Researcher: Which surface of the target does this minibinder cover?

Modeller: Mainly a set of beta strands and adjoining loops on the acyl-coenzyme A thioesterase THEM4, where hydrophobic side chains lie among charged ones. Structures and binding changes alike are computed, not measured, with each outcome reflecting how a model judges that variant's interface.

Researcher: The target sequence is MAPDPDRKRIVTWDDPKPPLAASRELDGLAFLRAMIAGDHPPPPISRLMNFWLVSADPGEAVFECDPGEYHDNPLGMVHGGLACTLLDSAVGCAAHTTLAQGVGYTSIDLNVSYLRPVLSTTGVLRARGRVVKGGQRVIFAEGVLEDAAGRALATATSSLLVLRP

The three-helix binder starts as MDFEKAIRDLQGTPKTEEQRKRRIRRLREILEIVEEVLKEAKEDGDPELYIVGLEQAQRNLKARIEFDLRRPAR

The predicted pose of the binder on its target:
């Protein structure tokens, strides 16, 4: 069966290597703010899934996503994996804002609870991440995915391992 | 801990028994860190949400280690 010609989305992305190199020369907050300011392109996953970092402050990060039909699962709702991607990005970047230059991190886990269904016609989604405890070796962060009215759609927690050179 | 090596050991599906054993060893190292941090958090009177989060990370790491122990590399 041929695809519907009106259901088409062209995706382009930037080379992820230059922003990766730049991230090693800045502390985490400065790097994320430079991305918001347009000094560095977003990572390719952001273009592929249509979400973007809108704010970064110490211990906090906010992503927005404009959901579309191309995010739908086979039952006509936005795939739960979109919520997971947005929340992972929000809690990870919240942790990243607290890290000095040369300090990395990797997620130990992401625990997601789904509270309300999401439709591709719901409007802008916001994923808010915040650091609950910024430990020297393990950071704990939490996130909430909200609709435009501020209603919680999903929540997440994450423990992140701090990686020092 | 070497960033790139630590990340490679934790990501993807192990392709060899050596990779599987390295992942288990890495996961055990991380589990030890989480357990030490958890002990410190309790002694320091850190917020309950942090302690619960660390306990969840501990459970998740133990489950990952158990899964890898039961499944040989492919």
């Amino acid at each position: 069966m041929a695809p519907d010609p009106d259901r088409k989305r062209i995706v382009t992305w930037d080379d992820p290597k230059p922003p990766l190199a730049a991230s090693r020369e800045l502390d985490g907050l400065a790097f994320l703010r430079a991305m918001i300011a347009g000094d560095h392109p977003p990572p390719p996953i952001s273009r592929l899934m249509n979400f973007w970092l809108v704010s970064a402050d110490p211990g906090e990060a906010v992503f927005e996503c404009d959901p579309g039909e191309y995010h739908d699962n086979p039952l006509g709702m936005v795939h739960g994996g979109l919520a997971c991607t947005l929340l992972d990005s929000a809690v990870g970047c919240a942790a990243h804002t607290t890290l000095a230059q040369g300090v990395g991190y990797t997620s130990i886990d992401l625990n997601v609870s789904y509270l309300r269904p999401v439709l591709s016609t719901t409007g802008v989604l916001r994923a808010r991440g915040r650091v609950v405890k910024g430990g020297q070796r393990v950071i704990f962060a939490e996130g909430v995915l909200e609709d435009a009215a501020g209603r919680a759609l999903a929540t997440a927690t994450s423990s992140l391992l701090v990686l020092r050179p | 801990m070497d960033f790139e090596k630590a990340i490679r050991d934790l990501q993807g599906t192990p392709k060899t028994e050596e990779q599987r054993k390295r992942r288990i060893r890495r996961l055990r190292e991380i589990l030890e860190i989480v357990e030490e941090v958890l002990k410190e958090a309790k002694e320091d009177g850190d917020p309950e949400l942090y302690i619960v989060g660390l306990e969840q990370a501990q459970r998740n790491l133990k489950a990952r280690i158990e899964f890898d122990l039961r499944r040989p590399a492919r």

Modeller: Mutations are always in the binder. Residues numbered above 100 belong to the target, as does Arg24.

Researcher: What comes of p.Glu40Asp in helix 2 with p.Leu61Gln in helix 3?

Modeller: Predicted affinity falls, so the starting design remains the incumbent, our best so far. Glu40 pairs with Arg137 and Leu61 rests against Ile108, but the variant has no reliable placement. Aspartate's shorter reach or glutamine's polarity could be responsible.

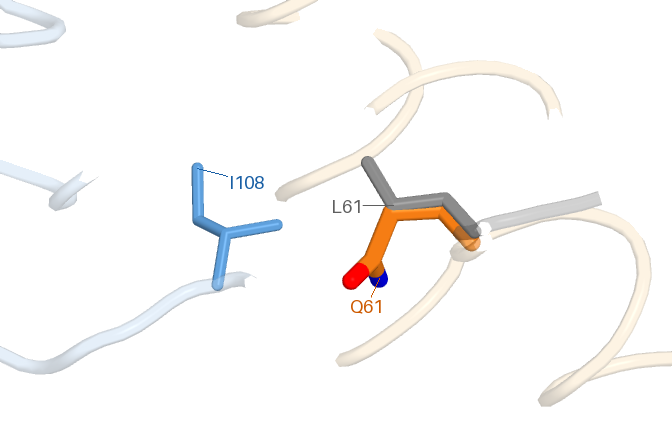
Position 61 (p.Leu61Gln) beside Ile108, with the old side chain gray, the new one orange and target residues blue. Throughout, dashed lines are the polar contacts of just the one model drawn; the discussion ignores those that don't recur across predictions.

Researcher: And p.Phe3Leu in helix 1 with p.Val37Thr in helix 2?

Modeller: A predicted gain, and this becomes the incumbent. Phe3 covers Gly102, Val103, Gly104 and Leu163, while leucine retains only Leu163. Threonine keeps valine's contact with Val138 but leaves Arg137. These reduced contacts don't explain the gain.

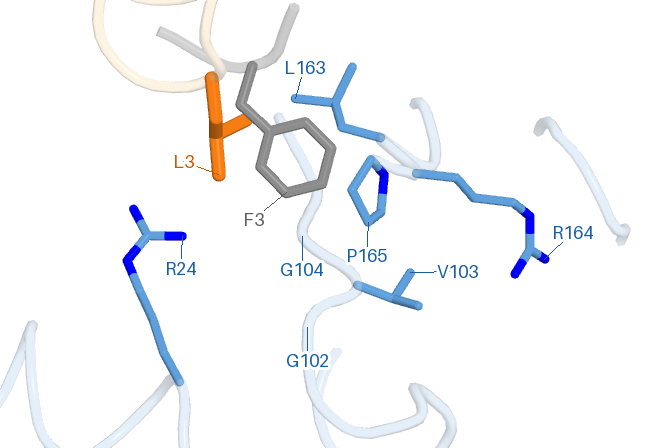
The p.Phe3Leu site with Gly102, Val103, Gly104 and Leu163.

Researcher: How about p.Asp46Gln, in the loop before helix 3, with p.Ala57His within that helix?

Modeller: The pair comes out far behind in the prediction, with no dependable binding mode. Glutamine lacks the charge that pairs Asp46 with Lys133, and histidine may be too bulky where alanine just brushes Ile108, Asp109 and Ser159.

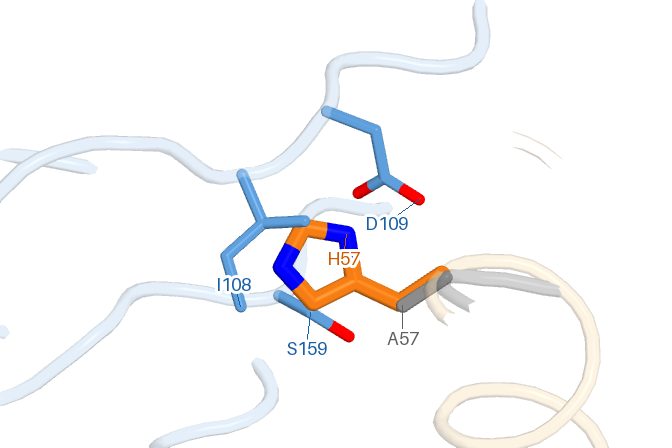
The p.Ala57His variant laid onto the earlier design's pose, near Ile108, Asp109 and Ser159.

Researcher: What do p.Glu36Arg in helix 2 and p.Tyr50Phe in helix 3 do?

Modeller: They bring a large predicted loss and leave the pose uncertain. Glu36 forms a salt bridge with Arg137, which arginine would probably repel. Tyr50 lies against Lys133 and Phe140 and hydrogen-bonds to the Val138 backbone, and phenylalanine has no hydroxyl for such a bond.

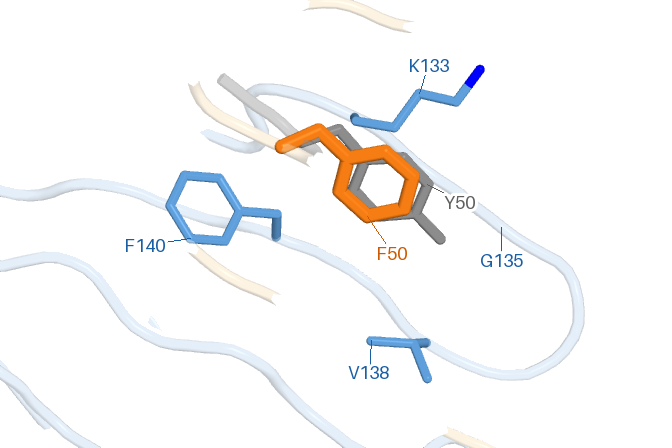
The p.Tyr50Phe site with Lys133, Val138 and Phe140.

Researcher: What about p.Thr37Asn with p.Asn60Tyr, in helix 3?

Modeller: Predicted affinity falls sharply, and the variant finds no settled position. Thr37 touches Val138, and Asn60 hydrogen-bonds to Asp109. Asparagine may suit the greasy valine poorly, or tyrosine may disturb the fit at Asp109.

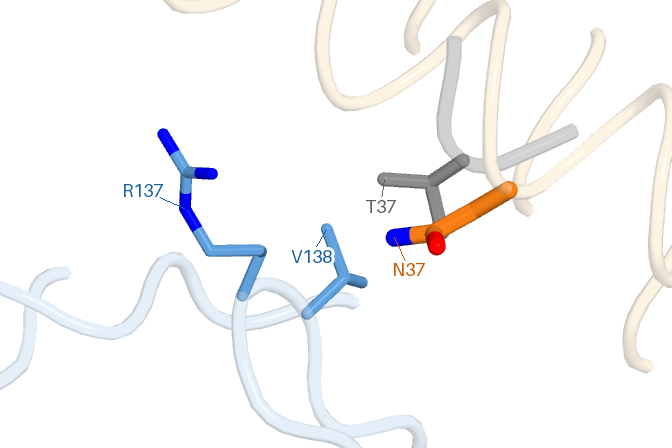
The p.Thr37Asn site with Arg137 and Val138.

Researcher: Suppose we pair p.Leu3Thr with p.Leu49Trp, early in helix 3?

Modeller: The predicted loss is large, with no trustworthy pose. Threonine offers Leu163 less hydrophobic surface than leucine does, and tryptophan may crowd the spot Leu49 occupies against Val132 and Phe140.

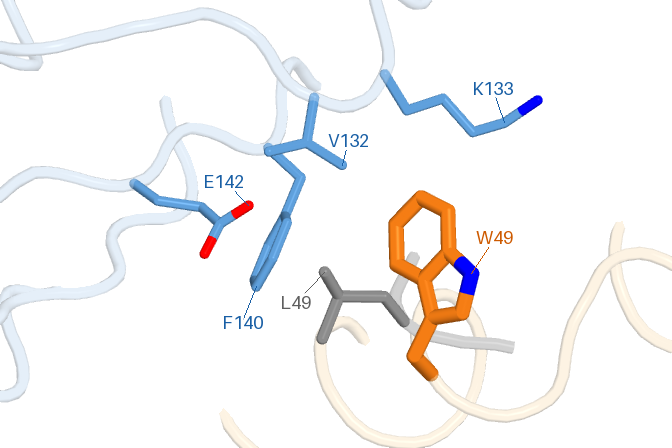
The p.Leu49Trp site with Val132, Lys133 and Phe140.

Researcher: And p.Glu43Ala, late in helix 2, with p.Arg74Gln at the C terminus?

Modeller: The prediction is essentially unchanged, so the incumbent stays. Neither position holds a lasting target contact before or after, which presumably makes their charges dispensable.

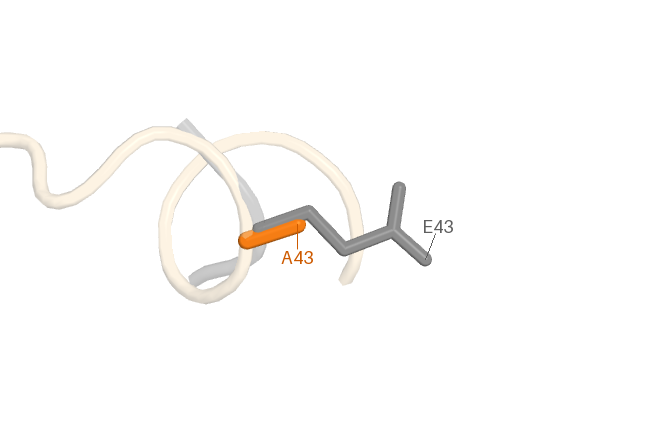
The p.Glu43Ala site, with no target residue near enough to draw.

Researcher: How does p.Glu4Tyr in helix 1 fare with p.Ile33Leu in helix 2?

Modeller: Far behind in the prediction, and its placement is unclear. Glu4 only grazes Arg24, though tyrosine would remove any charge attraction. Ile33 nestles against Arg137 and Leu161, where leucine's different branching may fit less well.

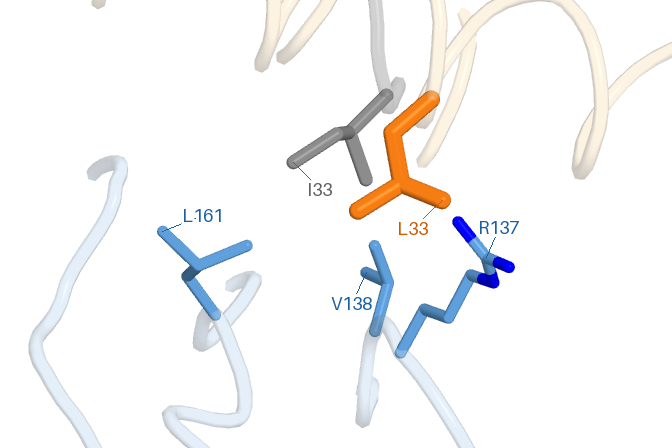
The p.Ile33Leu site with Arg137, Val138 and Leu161.

Researcher: What follows from p.Leu3Gln with p.Tyr50Asn?

Modeller: A steep fall in predicted affinity, without a credible pose. Glutamine brings a polar amide to the spot beside Leu163, while asparagine removes the ring lying against Lys133 and Phe140 and probably cannot reach the Val138 backbone.

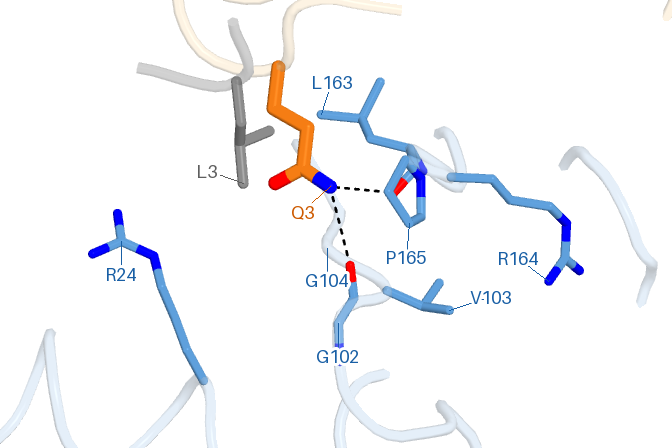
The p.Leu3Gln site with Val103, Gly104 and Leu163.

Researcher: And p.Glu36Lys with p.Gln56Phe, in helix 3?

Modeller: This step gives a large predicted loss and no well-defined complex. Phenylalanine cannot make Gln56's hydrogen bond to Asn111. Lysine, like arginine earlier, puts positive charge opposite Arg137, so repulsion is a plausible shared cause.

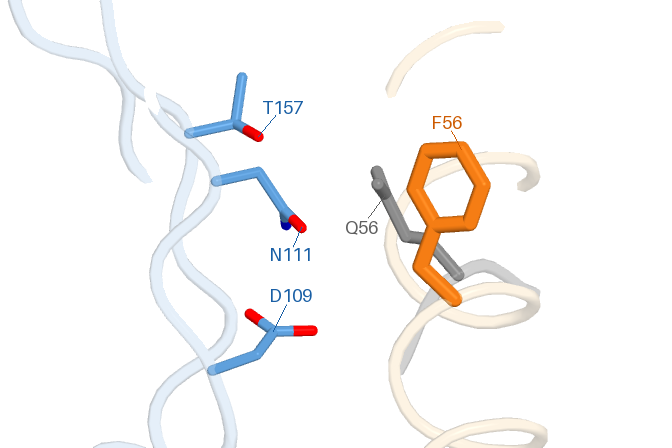
The p.Gln56Phe site with Asp109, Asn111 and Thr157.

Researcher: What happens with p.Leu3Ile and p.Ile30Ala, in helix 2?

Modeller: Predicted affinity rises, giving a new incumbent. Ile3 extends beyond Leu163 to Val103, Gly104, Arg164 and Pro165, while Ala30 keeps Leu161 but gives up Ile108. Elsewhere, Met1 meets Arg164, Ile7 meets Leu163 and Gln11 hydrogen-bonds to Thr106. Closer seating of helix 1 may outweigh the contacts lost at positions 37, 40 and 49.

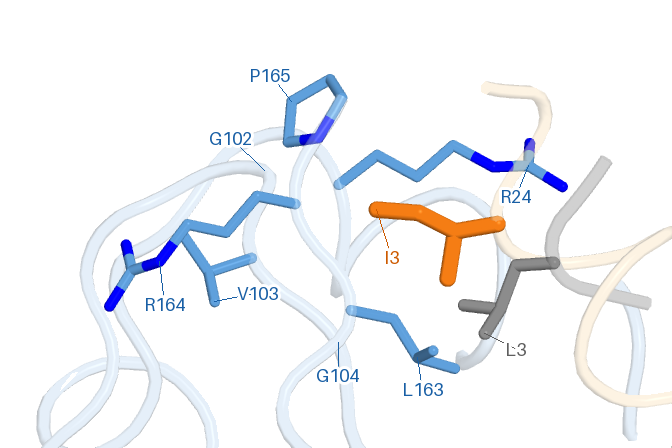
The p.Leu3Ile site with Val103, Gly104, Leu163, Arg164 and Pro165.

Researcher: How about p.Gln11His in helix 1 with p.Ile33Val?

Modeller: It comes out behind in the prediction. Histidine preserves the hydrogen bond to Thr106, and valine still meets Arg137 and Leu161. The contacts offer no explanation, although the smaller valine might fill its space less fully.

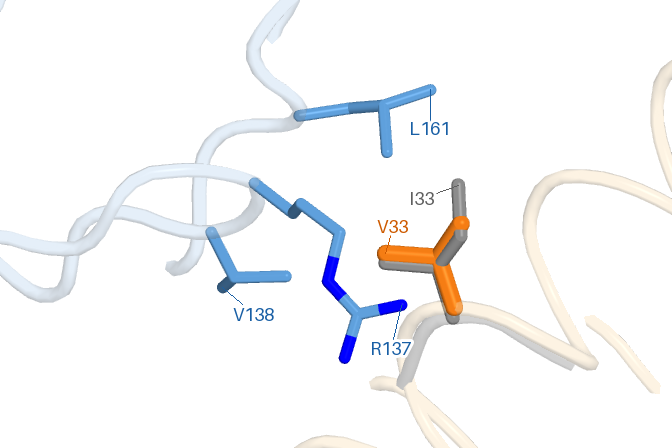
The p.Ile33Val site with Arg137, Val138 and Leu161.

Researcher: And p.Val34Ala in helix 2 with p.Leu54Ile in helix 3?

Modeller: That is a predicted loss. Ile54 engages Val138 more firmly than leucine does, but Ala34 drops valine's faint contacts with Ile108 and Val138. Met1 also leaves Leu163 and Arg164, and Gln56 loses its bond to Asn111, suggesting an unfavorable shift of the bundle.

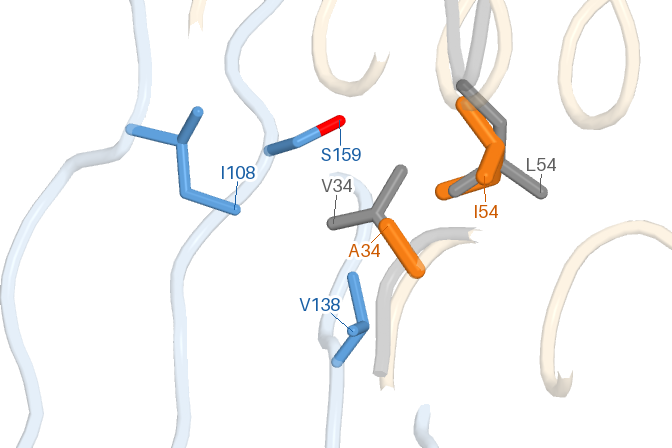
The p.Leu54Ile and p.Val34Ala sites with Ile108, Val138 and Ser159.

Researcher: What of p.Leu49Tyr with p.Leu61Ala?

Modeller: Predicted affinity drops heavily. Tyrosine adds Val132 to leucine's contact with Phe140, but Ala61 no longer reaches Ile108. Ala57's backbone hydrogen bond to Asp109 also goes, as do contacts from Met1 and Ala30. Both replacements of Leu61 accompany losses, hinting that Ile108 needs a sizeable hydrophobic partner.

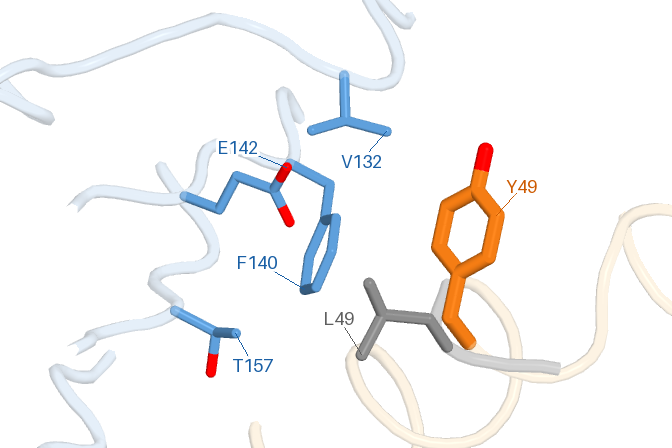
The p.Leu49Tyr site with Val132 and Phe140.

Researcher: How do p.Ile3Pro and p.Ala57Glu compare with the incumbent?

Modeller: They trail far behind in the prediction, with the pose unresolved. Proline may distort the start of helix 1 and forfeit Ile3's contacts around Leu163. Glutamate brings bulk and negative charge to where Ala57 sits close against Ile108 and the acidic Asp109.

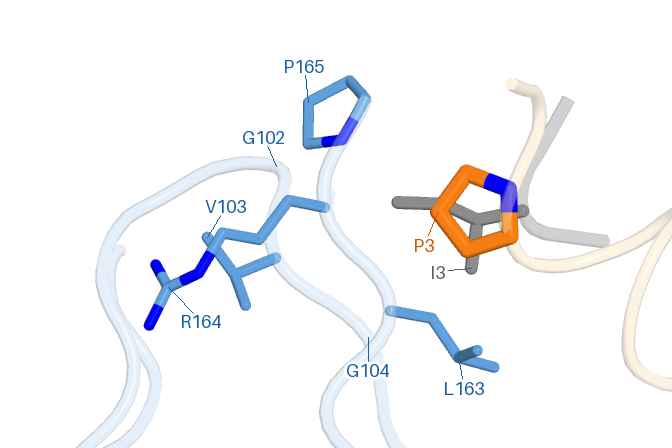
The p.Ile3Pro site with Val103, Gly104, Leu163, Arg164 and Pro165.

Researcher: And p.Ala6Phe with p.Leu10Phe, both in helix 1?

Modeller: They come out ahead in the prediction and are carried forward. Ala6 has no stable contact, whereas Phe6 reaches Leu161 and Leu163. Phe10 rests on Thr106, which leucine only skims. The rings probably fill space over the strands. Glu40's salt bridge and Tyr50's backbone bond return, though Ala57's bond to Asp109 disappears.

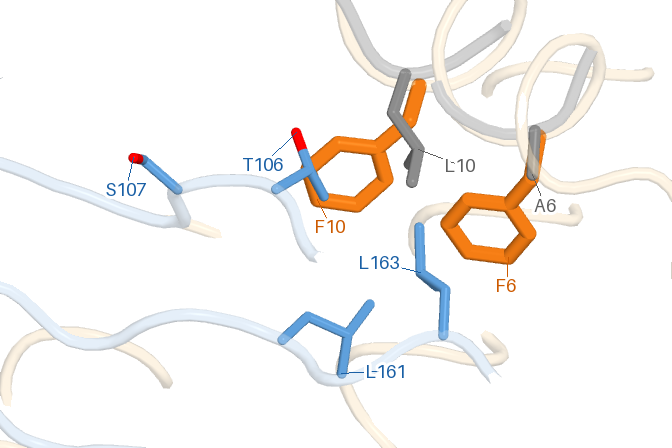
The p.Leu10Phe and p.Ala6Phe sites with Thr106, Leu161 and Leu163.

Researcher: What about p.Ala57Ser with p.Asn60Phe?

Modeller: Predicted affinity holds level, so the incumbent stands. Serine trades alanine's contact with Ile108 for hydrogen bonds to Asp109 and Ser159, and Phe60 leans on Ile108, which asparagine hardly reaches. Lost contacts at Tyr50, Leu54 and Gln56 may cancel any benefit.

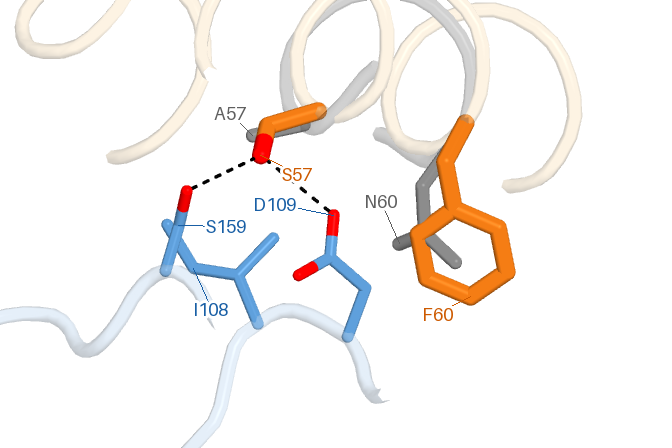
The p.Ala57Ser and p.Asn60Phe sites with Ile108, Asp109 and Ser159.

Researcher: And p.Pro47Asn, in the loop before helix 3, with p.Gln56Arg?

Modeller: The result is a predicted gain, and both are kept. Asn47 brushes Val132, where proline has no regular contact. Arg56 exchanges glutamine's hydrogen bond to Asn111 for light contact with Asp109, Asn111 and Thr157. Attraction to Asp109 might help, but no salt bridge appears, and the contacts leave the cause open.

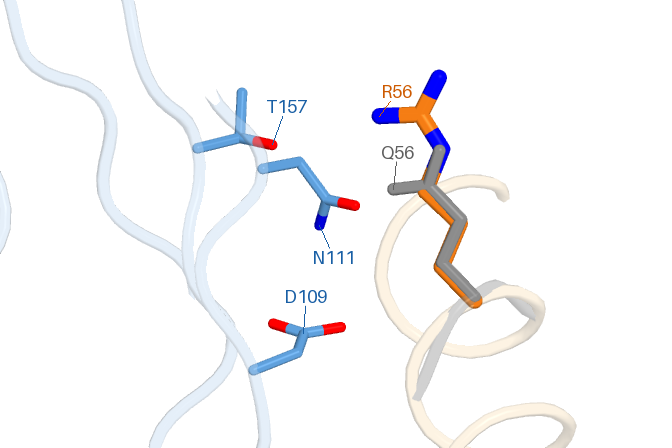
The p.Gln56Arg site with Asp109, Asn111 and Thr157.

Researcher: Which design is best overall?

Modeller: That one, far ahead of the start in the prediction and with a confidently modelled interface. It carries p.Phe3Ile, p.Ala6Phe, p.Leu10Phe, p.Ile30Ala, p.Val37Thr, p.Pro47Asn and p.Gln56Arg.

Its sequence is MDIEKFIRDFQGTPKTEEQRKRRIRRLREALEIVEETLKEAKEDGDNELYIVGLERAQRNLKARIEFDLRRPAR

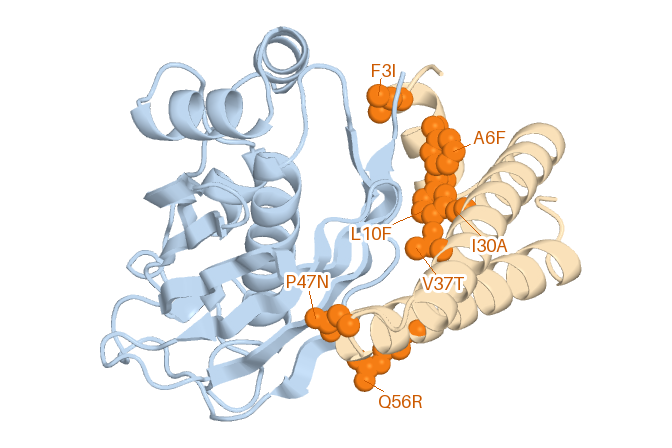
The final complex, with the target pale blue, the binder pale orange and side chains that differ from the start as orange spheres.

Researcher: So what does this target want from a binder?

Modeller: Mutations come in pairs, so individual preferences are inferences. The predictions favor a hydrophobic face on helix 1, with Ile3, Phe6, Ile7 and Phe10 covering the target's Leu163, Leu161 and Thr106, and Gln11 hydrogen-bonding alongside. They favor Ile33 against Leu161 and Arg137, Tyr50 with both ring and hydroxyl at Phe140 and Val138, and leucines at 54 and 61 against Val138 and Ile108. Position 57 appears to need a small side chain. Acidic Glu4, Glu36 and Asp46 complement the target's Arg24, Arg137 and Lys133.

The predictions argue against positive charge at 36, polar residues or proline at 3, large aromatics at 49, bulk at 57, and small or polar replacements at 61.